Substitutions in an antibody Fv directed at an Arachis DUF7054 protein

The target was a DUF7054 domain-containing protein from Arachis: MGGSVSSPGGSLKKSECGVGPTKMLLKVTVENSLGAIQVLMRPEDTVADLIKAVLSIYAYEKRRPPLKDTPPHSYDLHYSPFTLQSLNPNDKLKNLGSRNFFLCSRPPTF

The starting Fv, numbered sequentially along each chain, was: VH: EVQLVESGGGLVQPGGSLRLSCAASEFTFSKYAMSWVRQAPGKGLEWVSVIIPGDRAHYADSVKGRFTISRDNSKNTLYLQMNSLRAEDTGVYYCARMGGIDGSYWGQGTLVTVSS VL: DIQMTQSPSSLSASVGDRVTITCQASQDIFDDLNWYQQKPGKAPKLLIFDANNLQTGVPSRFSASGSGTDFTFTISSLQPEDIATYYCHQYGSFPWTFGQGTRLEIK

Predicted starting complex, target first:
Amino acid sequence: MGGSVSSPGGSLKKSECGVGPTKMLLKVTVENSLGAIQVLMRPEDTVADLIKAVLSIYAYEKRRPPLKDTPPHSYDLHYSPFTLQSLNPNDKLKNLGSRNFFLCSRPPTF
Amino acid sequence: EVQLVESGGGLVQPGGSLRLSCAASEFTFSKYAMSWVRQAPGKGLEWVSVIIPGDRAHYADSVKGRFTISRDNSKNTLYLQMNSLRAEDTGVYYCARMGGIDGSYWGQGTLVTVSS
Amino acid sequence: DIQMTQSPSSLSASVGDRVTITCQASQDIFDDLNWYQQKPGKAPKLLIFDANNLQTGVPSRFSASGSGTDFTFTISSLQPEDIATYYCHQYGSFPWTFGQGTRLEIK
């Protein structure tokens, strides 16, 4: 039972003490880069949204090596470099059960 | 029980080649990244190579350009093609599934000796 | 490349002692670190994954902590069967690297 009910004078939802807006801090390791990228995302964001955000941060921070062919659809997200199954781009981040991910380029299709 | 069994080690002269094999059983081979890790006599562990998502390979700097990792998912077998071998490549070569939460498994190793 | 520096390189301790091994990464690897045990003549065995998670079947006297660059591995009460060499391994960046190892002996 976790529902909140509106009070008189408008809808008001109490946040937990010490917790900001509903954001998730995620760590994404990029295959060929030194150091992971930390990013704040909304729980409702998708895997595709996370990929776009990580690529944007990578470029903004001028991470090395520079990425080539950087469209978000050229990349897959995984739970770790130890597992080969990629995550569905349409899945919502709140449903993944992890805060740690691995980003790699998708193999070319021929 | 998960088993990994390496083979193909032996004595080879500098500049020679060897191909190591690792047969896997009791798990879906295609779902996991697989690594080679080596250990020179009396020395520590050295990661050599991994094959990860997208069948992309990564290598230690000391072997890059000389070693090629590959896999055959239909045979549940991992390979390491080692060319241009050097004395410093001598050691026991382990085949490993190095992950965490799903378990980590290592073979018993196969000895490679590079000596003139 | 990320260097992993373990301390100490070797140590002797008595049964029942608390043993602490440290590992320092040359760059931030967050929690992408595993600890392995290797007994003489045997393949390595994973004890702790992702910096602080105890692998299934590993006794609770083993623990670890840390994130970023500084990591600690602890045996709370040393047992005779814990004689081994212990390695940290980072997987935060390619190429993956091991620490040089810590050889643990019983006094």

All structures and effects described here were predicted rather than measured, and real binding may differ.

The predicted effect of VL F30Y on binding, judged against the starting Fv, was a large reduction. VL F30, in CDR-L1, had rested against target K27, A36 and Q38, whereas the tyrosine variant could not be placed reliably on the target. Tyrosine adds only a hydroxyl, which suggested that this site lacked either room or a hydrogen-bonding partner for it.

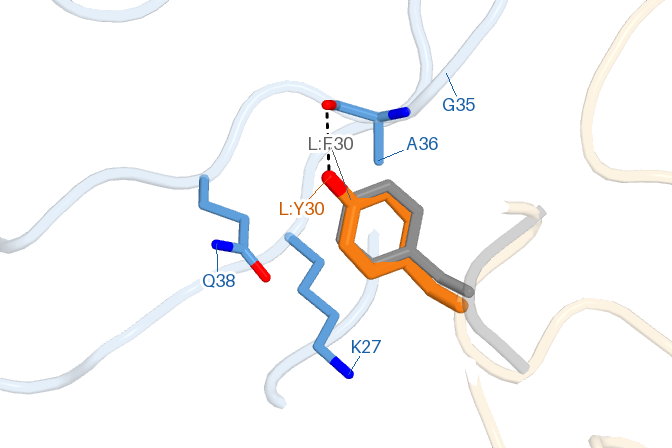
VL F30Y is shown with the old side chain in gray, the new one in orange and target K27, G35, A36 and Q38 in blue. The close-ups each come from a single predicted structure, whose polar contacts are dashed; only those that persist from model to model count as bonds in the text.

Predicted affinity for the VL F30N variant went down. The binding geometry was again uncertain, but a small polar amide probably could not cover the surface that the phenyl ring had occupied. The starting Fv remained the working design.

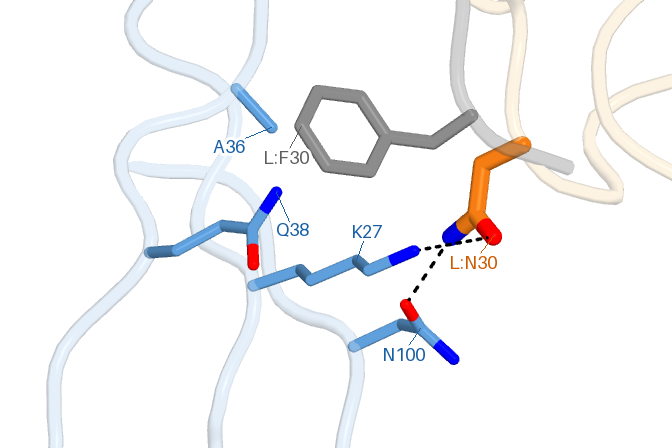
VL F30N is shown with target K27, A36, Q38 and N100.

For VH K31D, in CDR-H1, computed binding to the target was much higher. Aspartate kept the main-chain hydrogen bond that lysine had made with target L84, and it also hydrogen-bonded to and lay against target Q85. Elsewhere, VL D32 lost its hydrogen bond to target T29, and VL S93 its contact with target L34. A short carboxylate able to accept a bond from glutamine may have contributed to the gain. The substitution was carried forward.

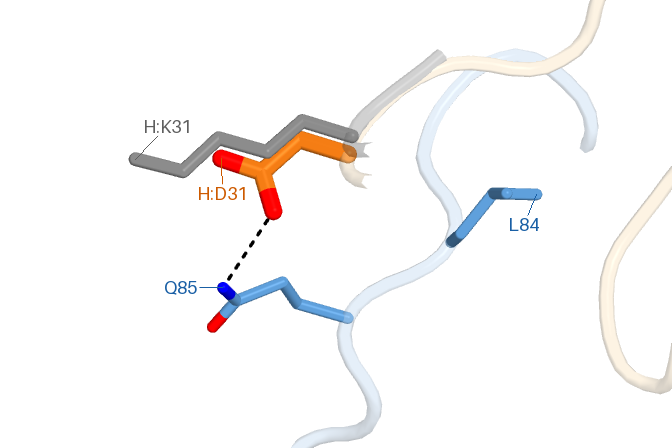
VH K31D is shown with target L84 and Q85.

In the VH P53A variant, the modelled hold on the target was much stronger. The CDR-H2 proline had pressed against target H78, L84 and C104, which alanine only grazed. Meanwhile, VH Y32 gained contact with target T83, and VL D31 regained a hydrogen bond to target N100 seen in the starting Fv. Removing the rigid ring may have let neighbouring loops settle more favorably. The working design now contained both VH K31D and VH P53A.

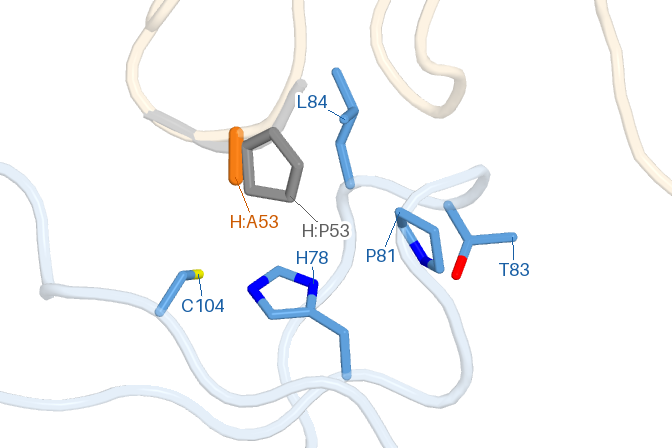
VH P53A is shown with target H78, P81, T83, L84 and C104.

The computed verdict on VL D31L was reduced binding. This CDR-L1 aspartate had formed a salt bridge with target K27 and a hydrogen bond with target N100. Leucine, whose side chain can make neither, found no lasting contact, and adjacent VL F30 lost its packing against target A36 and Q38. A hydrophobic residue at this polar site thus appeared to disturb its neighbour as well, and it was not retained.

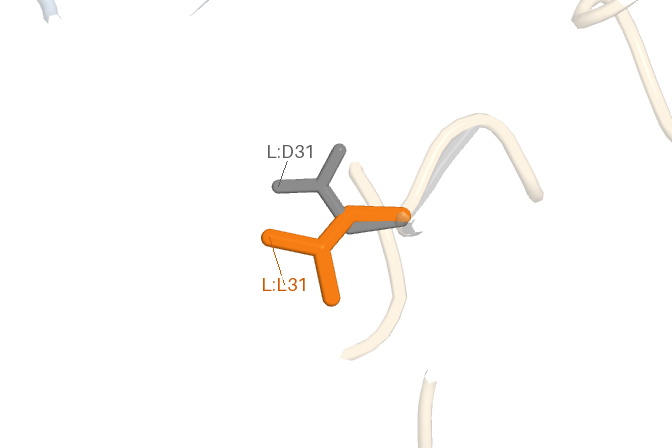
VL D31L is shown with the earlier binder superimposed on the new pose and no target residue near enough to be drawn.

The VH A33Y variant was built from the working design and was predicted to be by far the weaker binder. VH A33, in CDR-H1, had sat against target F82, with a hydrogen bond joining their backbones. No dependable arrangement of the complex emerged with tyrosine. So close an approach of the main chains probably left no space for an aromatic ring, and alanine was kept.

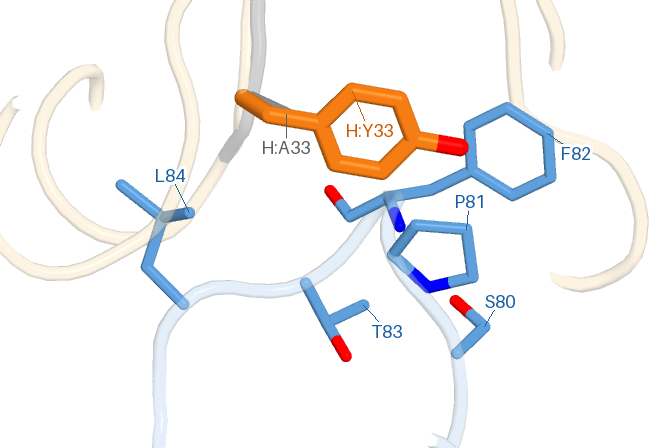
VH A33Y is shown superimposed on the earlier design's pose, with target S80, P81, F82, T83 and L84.

The expected effect of VH Y32W on binding, judged against the working design, was essentially neutral. Tryptophan lay against target T83 as the CDR-H1 tyrosine had done. Either aromatic face seemed sufficient, and the larger ring system reached no new partner. Tyrosine stayed in the working design.

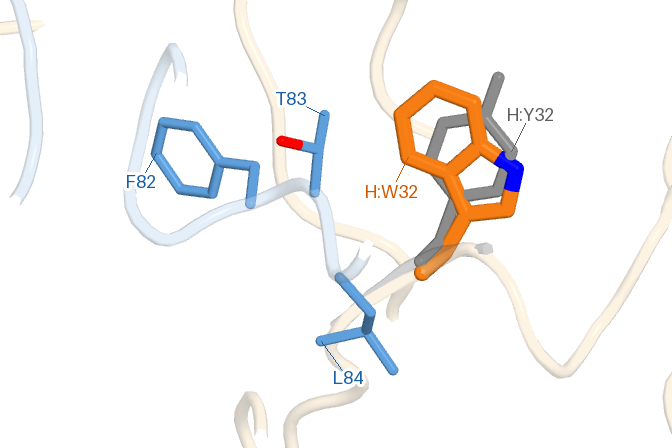
VH Y32W is shown with target F82, T83 and L84.

Predicted affinity for the VH R56L variant fell sharply. The CDR-H2 arginine had formed a salt bridge with target E31 and a hydrogen bond to the backbone of target S105, while packing along both residues. Leucine merely brushed target E31. The loss was consistent with a need for the reach, positive charge and hydrogen-bond donors of arginine, which was retained.

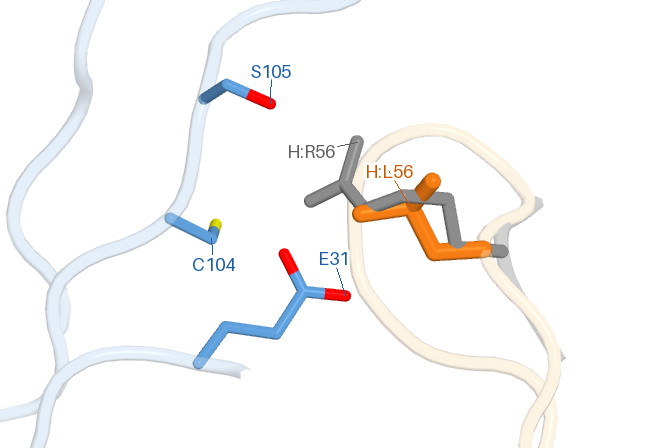
VH R56L is shown with target E31, C104 and S105.

For VL Y91F, in CDR-L3, modelled binding was about steady. Tyrosine had contacted target P81 and F82, and phenylalanine kept only the contact with F82. The ring against target F82 therefore seemed to matter more than the hydroxyl or the proline contact. The working design was left as it was.

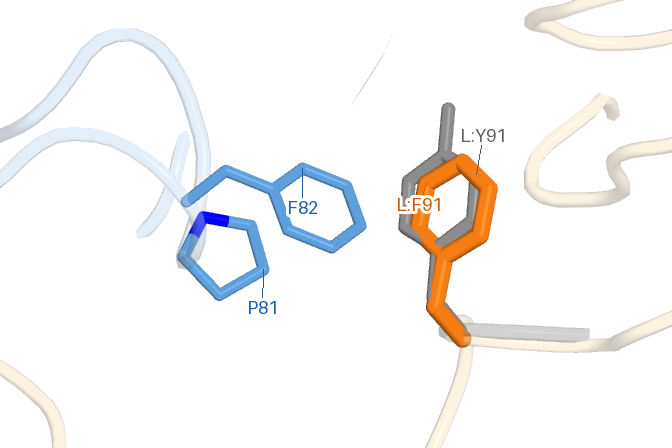
VL Y91F is shown with target P81 and F82.

In the VH D31P variant, the predicted hold on the target was weaker. The main-chain hydrogen bond with target L84 survived, but neighbouring VH Y32 no longer rested on target T83. Proline restricts backbone geometry and may have shifted CDR-H1 enough to displace that ring. Aspartate was kept.

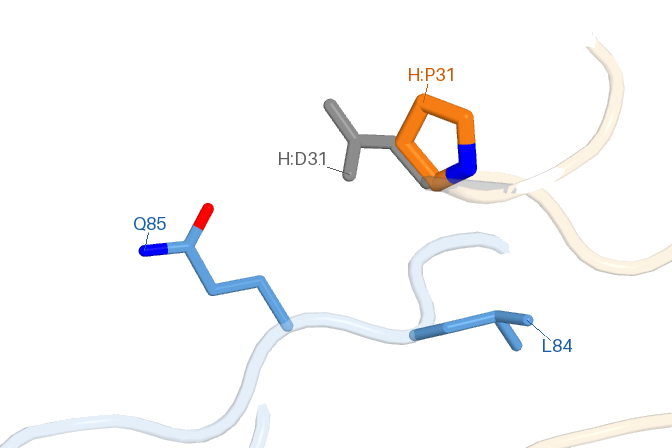
VH D31P is shown with target L84 and Q85.

The computed verdict on VL D31E was roughly unchanged binding, and the substitution was not adopted. Glutamate had no persistent target contact, giving up both the salt bridge to target K27 and the hydrogen bond to target N100, so the contacts did not explain the result. Because leucine had lost the same bonds and fared worse, retaining a negative or polar side chain, or leaving VL F30 undisturbed, may have mattered more than the bonds themselves.

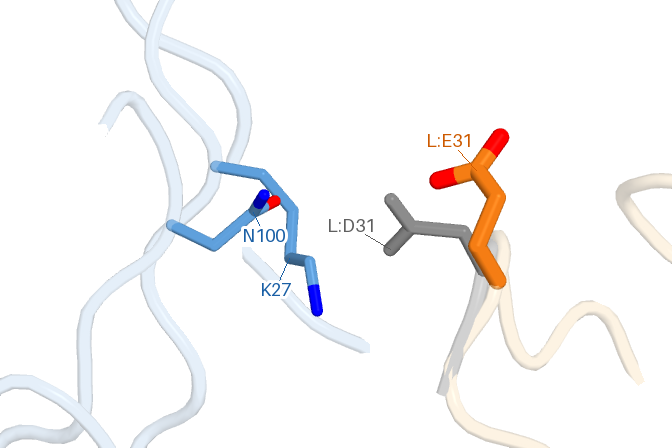
VL D31E is shown with target K27 and N100.

The VH Y32M variant, built from the working design, was predicted to be the weaker binder. Methionine lost the contact with target T83 and only skimmed target F82 and L84. VH R97 gained packing against target F82 and a hydrogen bond to its backbone, but these apparently did not compensate. Together with the tolerance of tryptophan, this pointed to a preference for a flat aromatic side chain, and tyrosine remained.

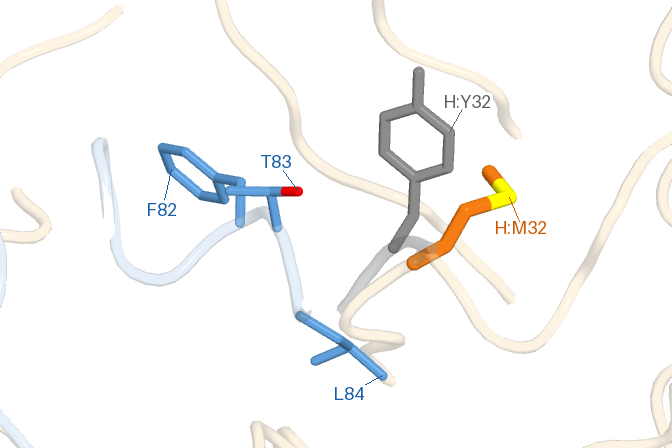
VH Y32M is shown with target F82, T83 and L84.

The modelled effect of VH H58S on binding, judged against the working design, was a large reduction. This CDR-H2 histidine had both hydrogen-bonded to target E31 and lain against it, whereas serine made no stable contact with the target. Serine can donate a hydrogen bond but was probably too short to reach the carboxylate. The design was set aside.

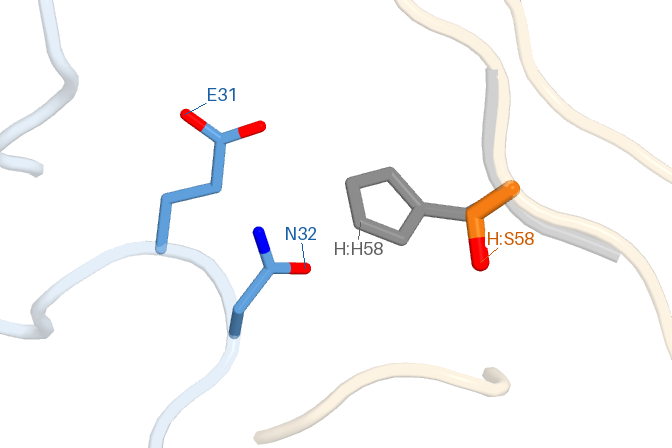
VH H58S is shown with target E31 and N32.

Predicted affinity for the VH D31R variant stayed about the same, and aspartate was retained. Both residues made the main-chain hydrogen bond with target L84, and the earlier contact with target Q85 was already absent from the working design. Tolerance of a charge reversal argued against a need for negative charge here, leaving the advantage of aspartate over lysine only partly explained.

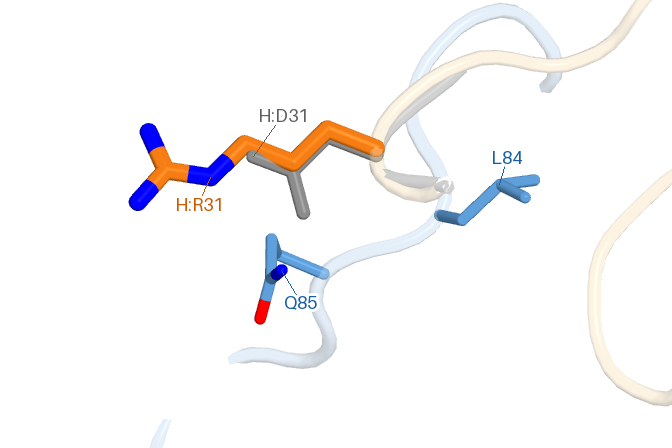
VH D31R is shown with target L84 and Q85.

For VH H58T, computed binding to the target was much lower. Threonine lost the histidine's interactions with target E31 and made only glancing contact with target N32, while VL D31 lost its hydrogen bond to target N100. As with serine, a short hydroxyl-bearing side chain seemed unable to replace the reach and packing surface of the imidazole ring.

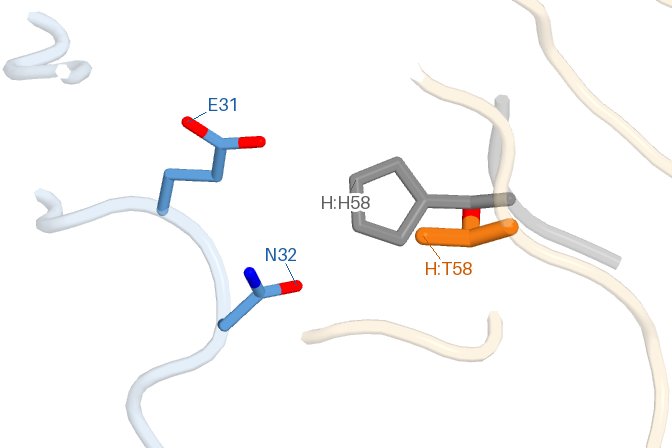
VH H58T is shown with target E31 and N32.

The best design overall carried VH K31D and VH P53A, had a confidently modelled interface and was predicted to bind far better than the starting Fv: VH: EVQLVESGGGLVQPGGSLRLSCAASEFTFSDYAMSWVRQAPGKGLEWVSVIIAGDRAHYADSVKGRFTISRDNSKNTLYLQMNSLRAEDTGVYYCARMGGIDGSYWGQGTLVTVSS VL: DIQMTQSPSSLSASVGDRVTITCQASQDIFDDLNWYQQKPGKAPKLLIFDANNLQTGVPSRFSASGSGTDFTFTISSLQPEDIATYYCHQYGSFPWTFGQGTRLEIK

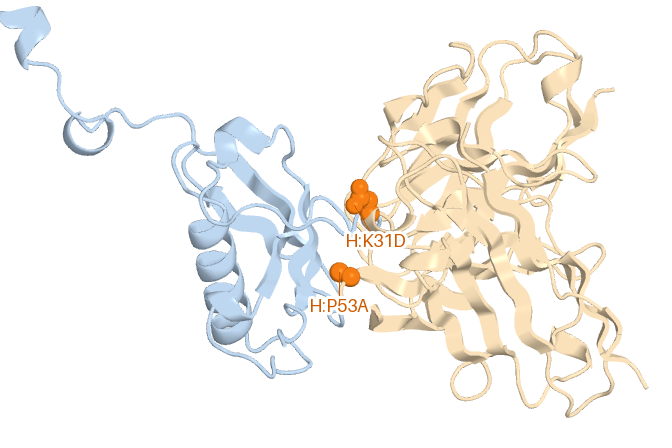
The whole final complex is shown with the target in pale blue, the binder in pale orange and the side chains introduced by VH K31D and VH P53A as orange spheres.

Taken together, the predictions favored a binder that surrounded target F82 with nonpolar surface from VH A33, VH M98, VL Y91 and VL W96, although only VH 33 and VL 91 were varied. They favored a small residue at VH 33, aromatic rings at VH 32 and VL 91, and alanine over proline at VH 53. VH 31 bonded to target L84 through its backbone and accepted aspartate or arginine. Around target E31, the preference was for far-reaching hydrogen-bond donors, namely arginine at VH 56 and histidine at VH 58, while the unvaried VH I52 and VL F94 covered target F102. Near target K27, which also formed a salt bridge with VL D32, phenylalanine was preferred at VL 30 and an acidic residue at VL 31.

The changes to avoid most, according to the predictions, were tyrosine at VH 33 or VL 30 and shorter side chains at VH 56 or VH 58. Proline or a return to lysine at VH 31, methionine at VH 32, asparagine at VL 30 and leucine at VL 31 were also expected to weaken binding.